Client: The target is the minor tail protein from Wilnyevirus, possibly just one domain of it.

Target sequence: MSWQVELTKSLDEEGIVAYDVLDSTGHSLRVDVGTRQAIEIYRRGSAIGFSILEWDETGGLISEEHHTSIGLGEPTPVTIPLLVDITTSIYSEYE

Starting nanobody, numbered sequentially along the chain: QVQLVESGGGLVQPGRSLRLSCAASGYDLSKKAVAWYRQAPGKQRELVASITSKGIAVYADSVKGRFTISRDNGKNTVYLQMNSLKPEDTAVYYCNVIARMYWGQGTQVTVSS

Modelled complex:
């Protein structure tokens, strides 16, 4: 079971809806926050990255800014509980 | 403003112990994931240990069984207990609030006979 599926399930238990986004670089997860913003959660190399996306009123993407990351130094595994805590911490800033 | 201050480093002989502290002001650590990183001279910063808001800890393989990350709710502080220290543990140790990318100035640990 992929980390995206497990993280989505665990976030749902916390009352946070995450959805899968597929683009040319693969799957990422997205969590809508604020008015026109989202947390995008993605793997890049050995790290899991967290970016904040923002759209204008017409749906055009106006920014994608790296917010934080957690390294996946070999052989240190990233755990779902850690990803949930990071996500919920960011999420709470938009409530 | 948010400030993280690492302390507890020093010069010790192999096999000894140290406890590092990461104290925060202007920010409540008790509900946040916190990590310890270290950086030896000429090397990249590497993750050593992390702890979730619920107390679940993850460790780098090189420190498993020797290091313990913990938190003290009353002091707004996260600790790294380092036992059975080895020369390869020599580094500057930094704490980091993962969701905010806040870093302290670091504390030096030197393990030498």
């Amino acid at each position: 079971m992929s980390w995206q599926v497990e993280l989505t399930k665990s976030l749902d238990e916390e009352g946070i809806v995450a959805y899968d986004v597929l683009d040319s670089t693969g799957h990422s997860l997205r969590v809508d926050v604020g008015t026109r913003q989202a947390i995008e959660i993605y793997r890049r190399g050995s790290a899991i990255g967290f970016s904040i996306l923002e759209w204008d009123e017409t749906g055009g993407l106006i920014s994608e800014e790296h917010h934080t990351s957690i390294g996946l130094g070999e052989p240190t595994p990233v755990t779902i509980p850690l990803l949930v805590d990071i996500t919920t911490s960011i999420y709470s800033e938009y409530e | 403003q948010v400030q993280l201050v690492e302390s507890g480093g020093g010069l010790v002989q192999p096999g000894r112990s140290l406890r590092l502290s990461c104290a925060a002001s202007g920010y409540d650590l008790s509900k946040k994931a916190v990590a310890w990183y270290r950086q030896a001279p000429g090397k990249q910063r590497e993750l050593v240990a992390s702890i979730t808001s619920k107390g679940i800890a993850v460790y780098a393989d090189s420190v498993k069984g020797r290091f313990t990350i913990s938190r003290d709710n009353g002091k707004n502080t996260v600790y790294l207990q380092m036992n059975s220290l080895k020369p390869e543990d020599t580094a500057v140790y930094y704490c980091n609030v993962i969701a905010r990318m806040y870093w302290g100035q670091g504390t030096q640990v030197t393990v030498s006979s």

Consultant: All structures and changes in binding here are computed, and no measurement confirms them.

Client: What does K54N+V58D do in the nanobody's CDR2? Lys54 forms a salt bridge with target Glu14, and Val58 rests against target Thr79.

Consultant: The modelled interface improves, and this mutant becomes the parent sequence. Asn54 has no lasting contact, and Asp58 only grazes the target's Pro77 and Thr79. Lost contacts don't explain a gain, and neither substitution can be credited alone.

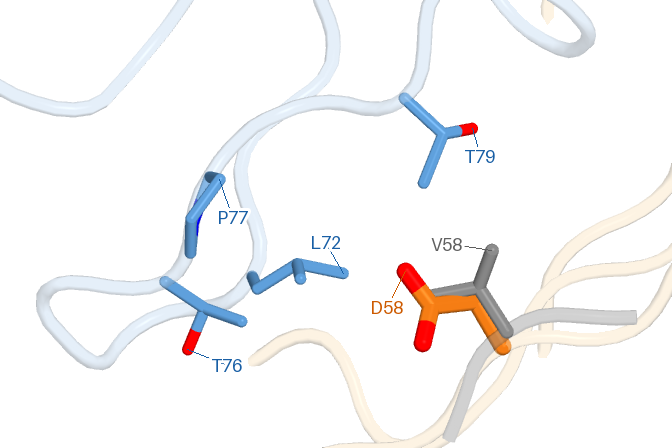
V58D near target Leu72, Thr76, Pro77 and Thr79, with the old side chain gray, the new one orange and target residues blue. Only one of the repeated predictions is pictured each time, with dashes for its possible hydrogen bonds; some don't hold up in repeat predictions, and the text doesn't count them.

Client: And S53Y? Ser53, in CDR2, hydrogen-bonds to the target's helical Asp85 through both backbone and side chain.

Consultant: It scores far below the parent sequence. No reliable binding pose emerges; the ring probably cannot fit where a small hydroxyl meets the carboxylate.

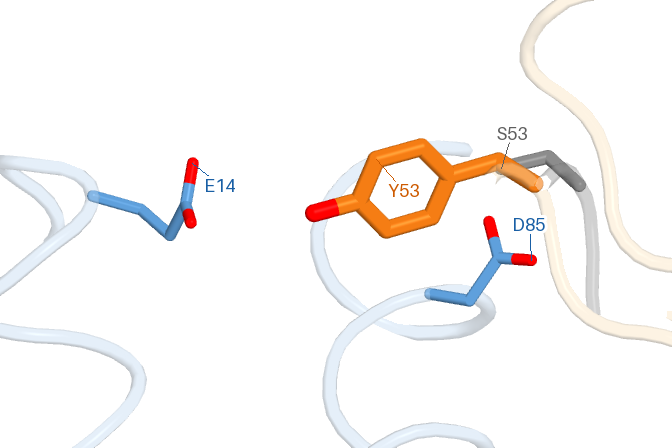
S53Y with target Glu14 and Asp85.

Client: What about M101N in CDR3, where methionine lies against His67 and Thr68 of a target strand?

Consultant: It is far superior by the score and is carried forward. Asn101 stays against Thr68 and hydrogen-bonds to the His67 backbone. The nanobody's framework Tyr37 gains packing on target Ile70 and a bond to the Gly71 backbone, while its Ile56 leaves target Pro81. A short amide likely suits the strand's exposed backbone.

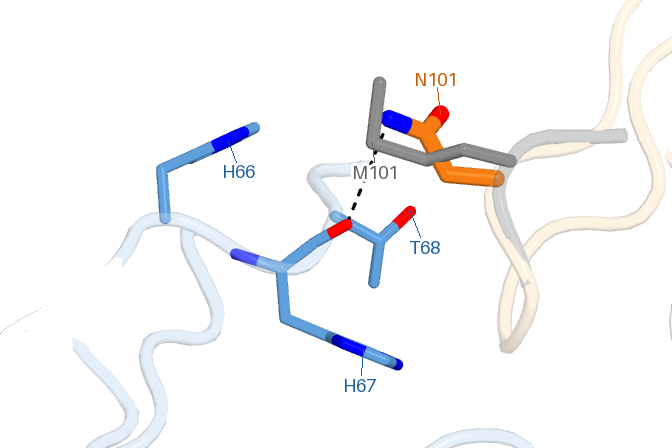
M101N with target His66, His67 and Thr68.

Client: How does K32D fare in CDR1? In the current parent sequence, Lys32 only brushes the target's Ser89.

Consultant: It is predicted to be helpful and joins the parent sequence. Asp32 hydrogen-bonds to Ser89. The nanobody's Ala33 and Ala99 now pack against target Asp85 and Ile86 respectively, and its Arg100 bonds to the Ser89 backbone. The shorter side chain may let both loops settle against the helix.

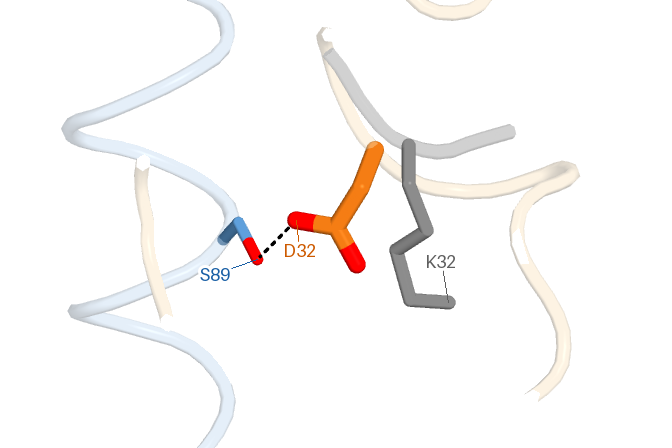
K32D with target Ser89.

Client: And D58L? The CDR2 aspartate hardly reaches target Val78 and Thr79.

Consultant: It is predicted to be harmless but no real gain, so Asp58 stays. Leu58 packs against the target's Val78, Thr79 and Leu82. Nanobody Ala99 gains contact with target Ser89, while Ala33 loses target Asp85. Extra hydrophobic contact here seems to matter little.

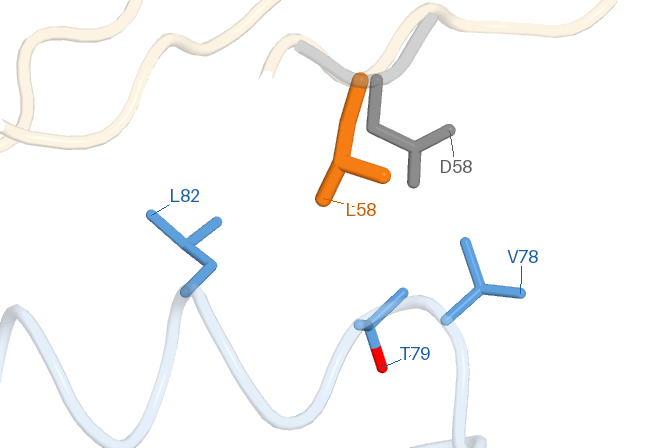
D58L with target Val78, Thr79 and Leu82.

Client: What happens with S50K+T52R in CDR2? Both original residues touch target Leu82, and Thr52 also meets Asp85.

Consultant: The mutant is far inferior by the score. It has no dependable pose. Two long, charged side chains probably crowd the helix around hydrophobic Leu82, though their effects cannot be separated.

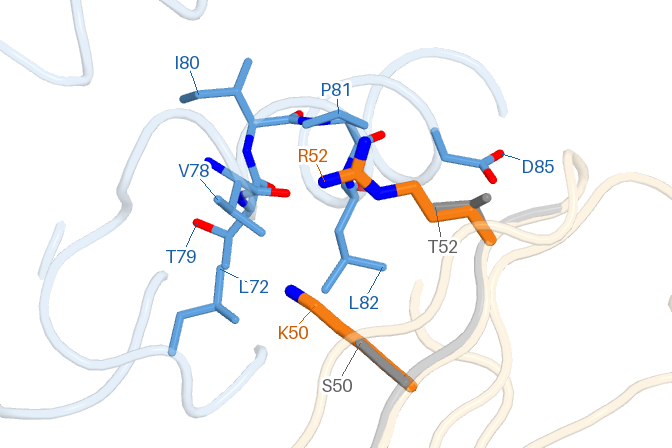
S50K+T52R laid onto the parent sequence's pose, with target Leu72, Val78, Thr79, Ile80, Pro81, Leu82 and Asp85.

Client: How about D32E+R100L? Asp32 bonds to target Ser89. Arg100, in CDR3, bonds to that serine's backbone and side chain, and lies against target Glu93 in a salt bridge.

Consultant: The modelled interface deteriorates. Glu32 keeps the Ser89 bond, but Leu100 merely skims Glu93. Losing arginine's polar contacts is the likelier cause, although Glu32 may contribute.

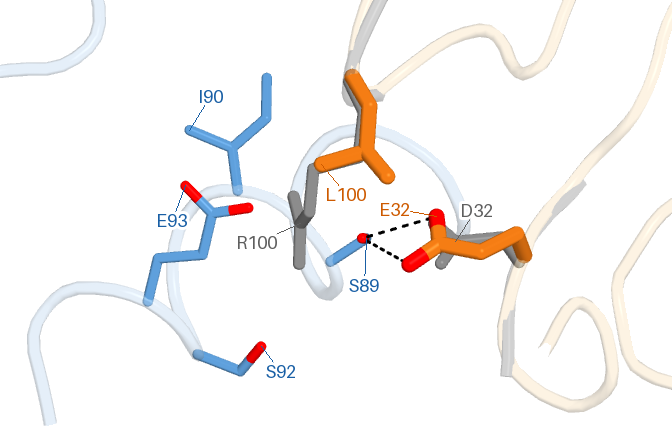
D32E+R100L with target Ser89, Ile90, Ser92 and Glu93.

Client: What does S50R do, replacing the serine that touches target Leu82?

Consultant: It scores far below the parent sequence. Arg50 keeps Leu82 and bonds to the target's Gly71 backbone, and other CDR2 residues gain packing on the helix. However, nanobody Tyr37 loses its Gly71 bond, Leu47 loses target Ile70, and Ala33 loses target Asp85. Arginine appears to displace more useful framework contacts.

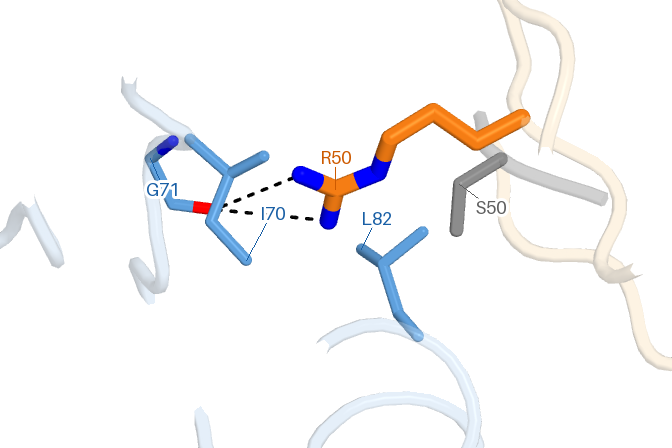
S50R with target Ile70, Gly71 and Leu82.

Client: And S53L, where serine makes two hydrogen bonds to target Asp85?

Consultant: It is predicted to be harmful. Leu53 keeps the backbone bond and rests against Asp85, but cannot make the side-chain bond. The nanobody's Ala33 and Thr52 both leave Asp85, with Thr52 picking up target Pro81. Together with the tyrosine result, this suggests a need for a small hydrogen-bond donor.

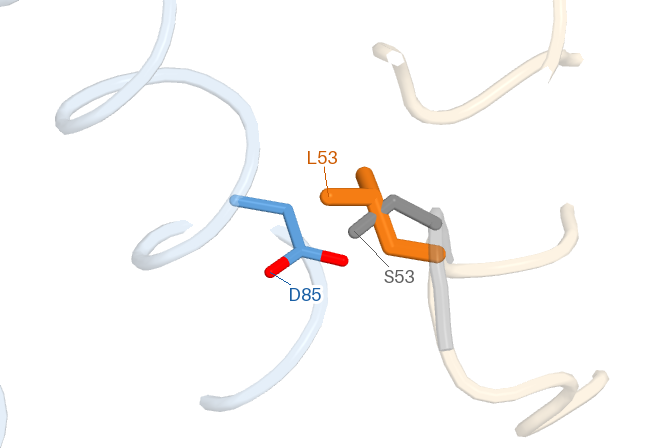
S53L with target Asp85.

Client: What of S50F+N101T? Ser50 touches target Leu82, while Asn101 bonds to the target's His67 backbone and contacts Thr68.

Consultant: This mutant is inferior by the score. Phe50 packs against target Thr79 and Leu82; Thr101 keeps Thr68 but lacks the His67 bond. Framework Tyr37 and Leu47 both lose target Gly71. Bulk at 50, the missing amide, or both could be responsible.

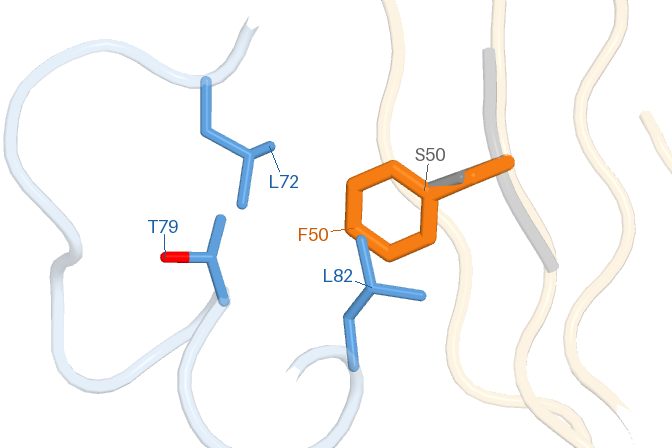
S50F with target Leu72, Thr79 and Leu82.

Client: How does R100S fare, given arginine's contacts with target Ser89 and Glu93?

Consultant: It scores below the parent sequence. Ser100 makes no persistent contact, and a new bond from the nanobody's Lys31 backbone to Ser89 evidently does not compensate. Serine is probably too short to span these helix residues, and it has no charge to pair with Glu93.

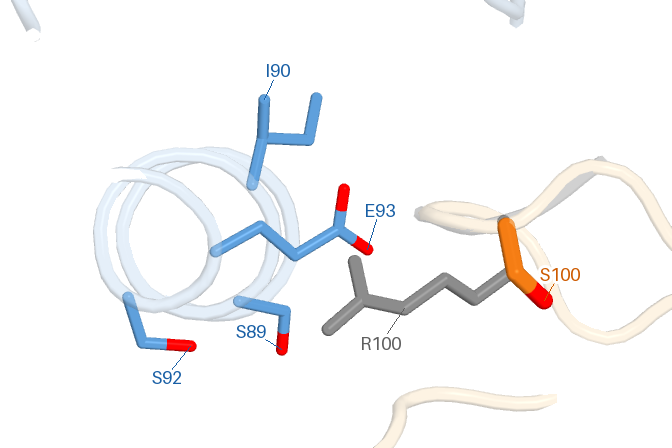
R100S with target Ser89, Ile90, Ser92 and Glu93.

Client: And I98N in CDR3? Ile98 bonds through its backbone to target Thr68 and packs against target Ile70 and Ile86.

Consultant: The modelled interface deteriorates sharply. Asn98 keeps all those partners, but now places a polar amide between two hydrophobic side chains, probably at a cost in lost hydration. Nanobody Asp32 also sits close to the like-charged target Asp85.

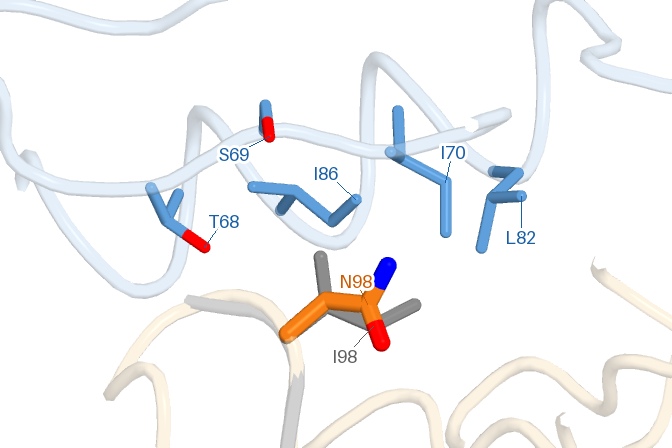
I98N with target Thr68, Ser69, Ile70, Leu82 and Ile86.

Client: What about T52D, where threonine lies against target Leu82 and Asp85?

Consultant: It is predicted to be harmful. Asp52 loses Leu82 and puts its negative charge beside Asp85, so repulsion is a likely cause. The nanobody's Ser50 also loses Leu82, and its Ala33 loses Asp85.

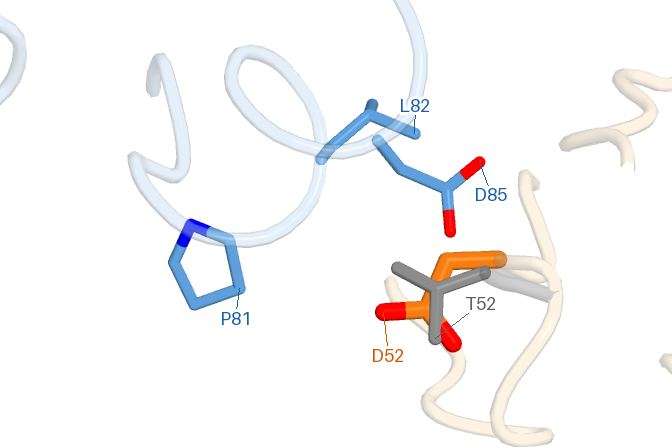
T52D with target Pro81, Leu82 and Asp85.

Client: What does A99F do in CDR3? Ala99 bonds through its backbone to target His67 and touches target Ile86.

Consultant: It is far inferior by the score. Phe99 keeps the backbone bond but trades Ile86 for the target's Ser89, Ile90 and Glu93. Nanobody Asp32 loses its Ser89 bond, Arg100 its bond to that residue's backbone, and Ala33 its contact with target Asp85. The ring may wedge the loops away from the helix.

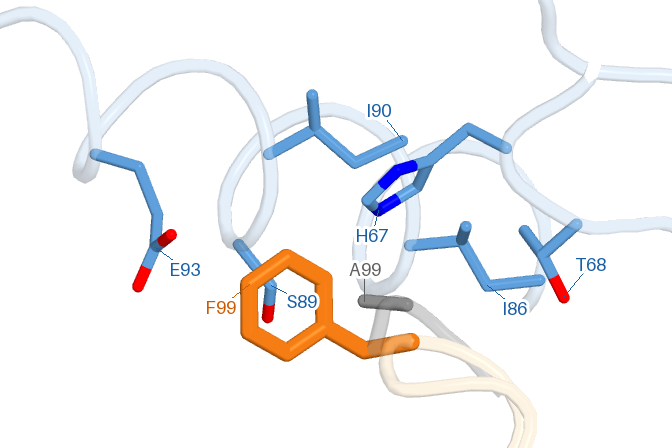
A99F with target His67, Thr68, Ile86, Ser89, Ile90 and Glu93.

Client: And K31R+G55I? Lys31, in CDR1, grazes target Asp85; Gly55, in CDR2, has no regular contact.

Consultant: The mutant scores below the parent sequence. Arg31 still only grazes Asp85, and Ile55 adds no contact, while nanobody Leu47 gains target Thr76 and Asp58 bonds to target Thr79. These contacts don't explain the decline. Replacing glycine might strain the loop, but that substitution is not isolated.

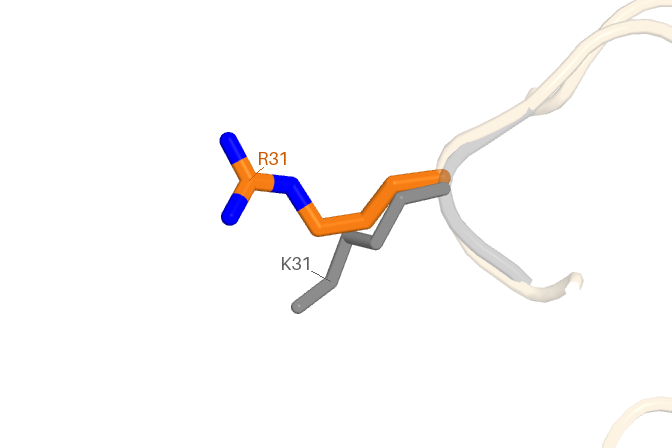
K31R, with no target residue near enough to be drawn.

Client: How about A35G+N101F? Ala35, in CDR1, lightly touches target Ile70, and Asn101 engages target His67 and Thr68.

Consultant: The pair is predicted to be very harmful. Gly35 loses contact, and Phe101 keeps Thr68 without the His67 bond. Framework Tyr37 and Leu47 lose target Gly71, and nanobody Asp32 nears target Asp85. The result fits a preference for asparagine at 101, though Gly35 may share the blame.

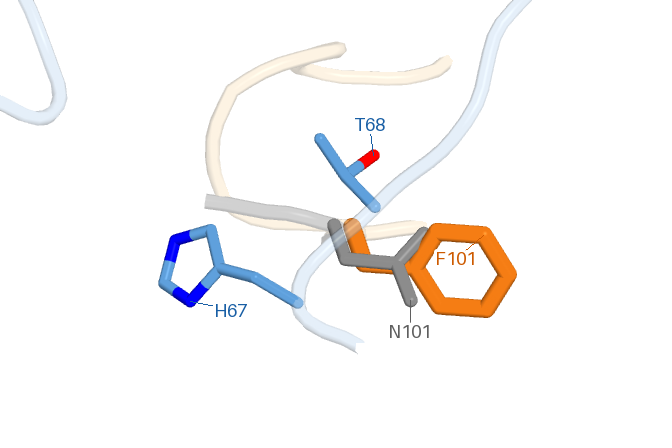
N101F with target His67 and Thr68.

Client: What happens with R100Y, replacing the arginine that holds target Ser89 and Glu93?

Consultant: The modelled interface deteriorates. Tyr100 bonds to the Ser89 backbone and to Glu93, which it also lies against, but the salt bridge and the bond to Ser89's side chain disappear. Nanobody Asn101 loses its bond to target His67, and Ala33 and Ala99 lose their helix packing. Hydrogen bonding alone apparently cannot replace arginine's charge and flexibility.

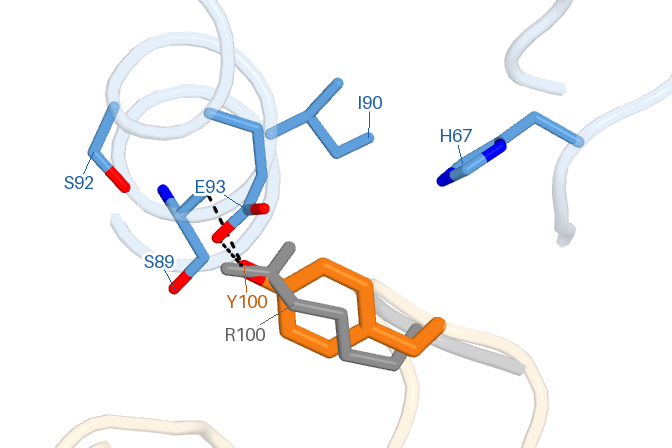
R100Y with target His67, Ser89, Ile90, Ser92 and Glu93.

Client: Which design is best overall?

Consultant: The one carrying K32D+K54N+V58D+M101N. It scores far above the starting nanobody, and its interface is predicted with confidence.

Final sequence: QVQLVESGGGLVQPGRSLRLSCAASGYDLSKDAVAWYRQAPGKQRELVASITSNGIADYADSVKGRFTISRDNGKNTVYLQMNSLKPEDTAVYYCNVIARNYWGQGTQVTVSS

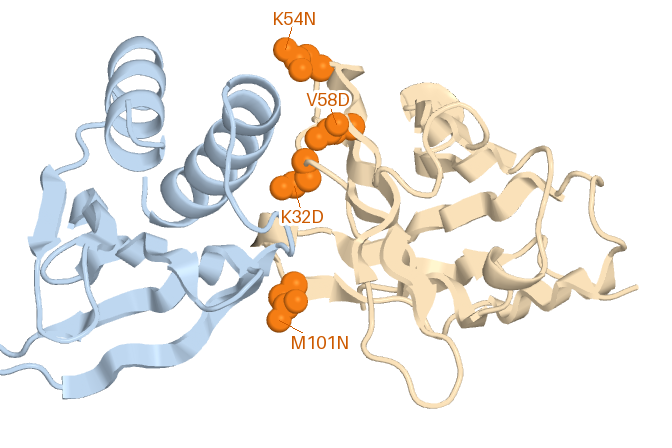
The whole final complex, with the target pale blue, the nanobody pale orange and side chains that differ from the start as orange spheres.

Client: What does this target want from a binder?

Consultant: The predictions favor a binder that grips the strand from His67 to Ile70 together with the neighboring helix. In CDR3, that means hydrophobic Ile98 between target Ile70 and Ile86, small Ala99, and Asn101 bonding to the strand's backbone. Long, positive Arg100 reaches target Ser89 and Glu93.

Along the helix, they favor short side chains on the binder: Asp32 for target Ser89, Ser53 for Asp85, and uncharged Ser50 and Thr52 against Leu82. Framework Tyr37 and Leu47 cover the target around Ile70 and Gly71. Binder position 58 accepts either aspartate or leucine, and the salt bridge from position 54 appears dispensable.

The predictions argue against bulk at binder positions 50, 53 and 99, a polar residue at 98, a negative charge at 52, and giving up Arg100. Additional contacts tend to disappoint when they displace those already holding the strand and helix.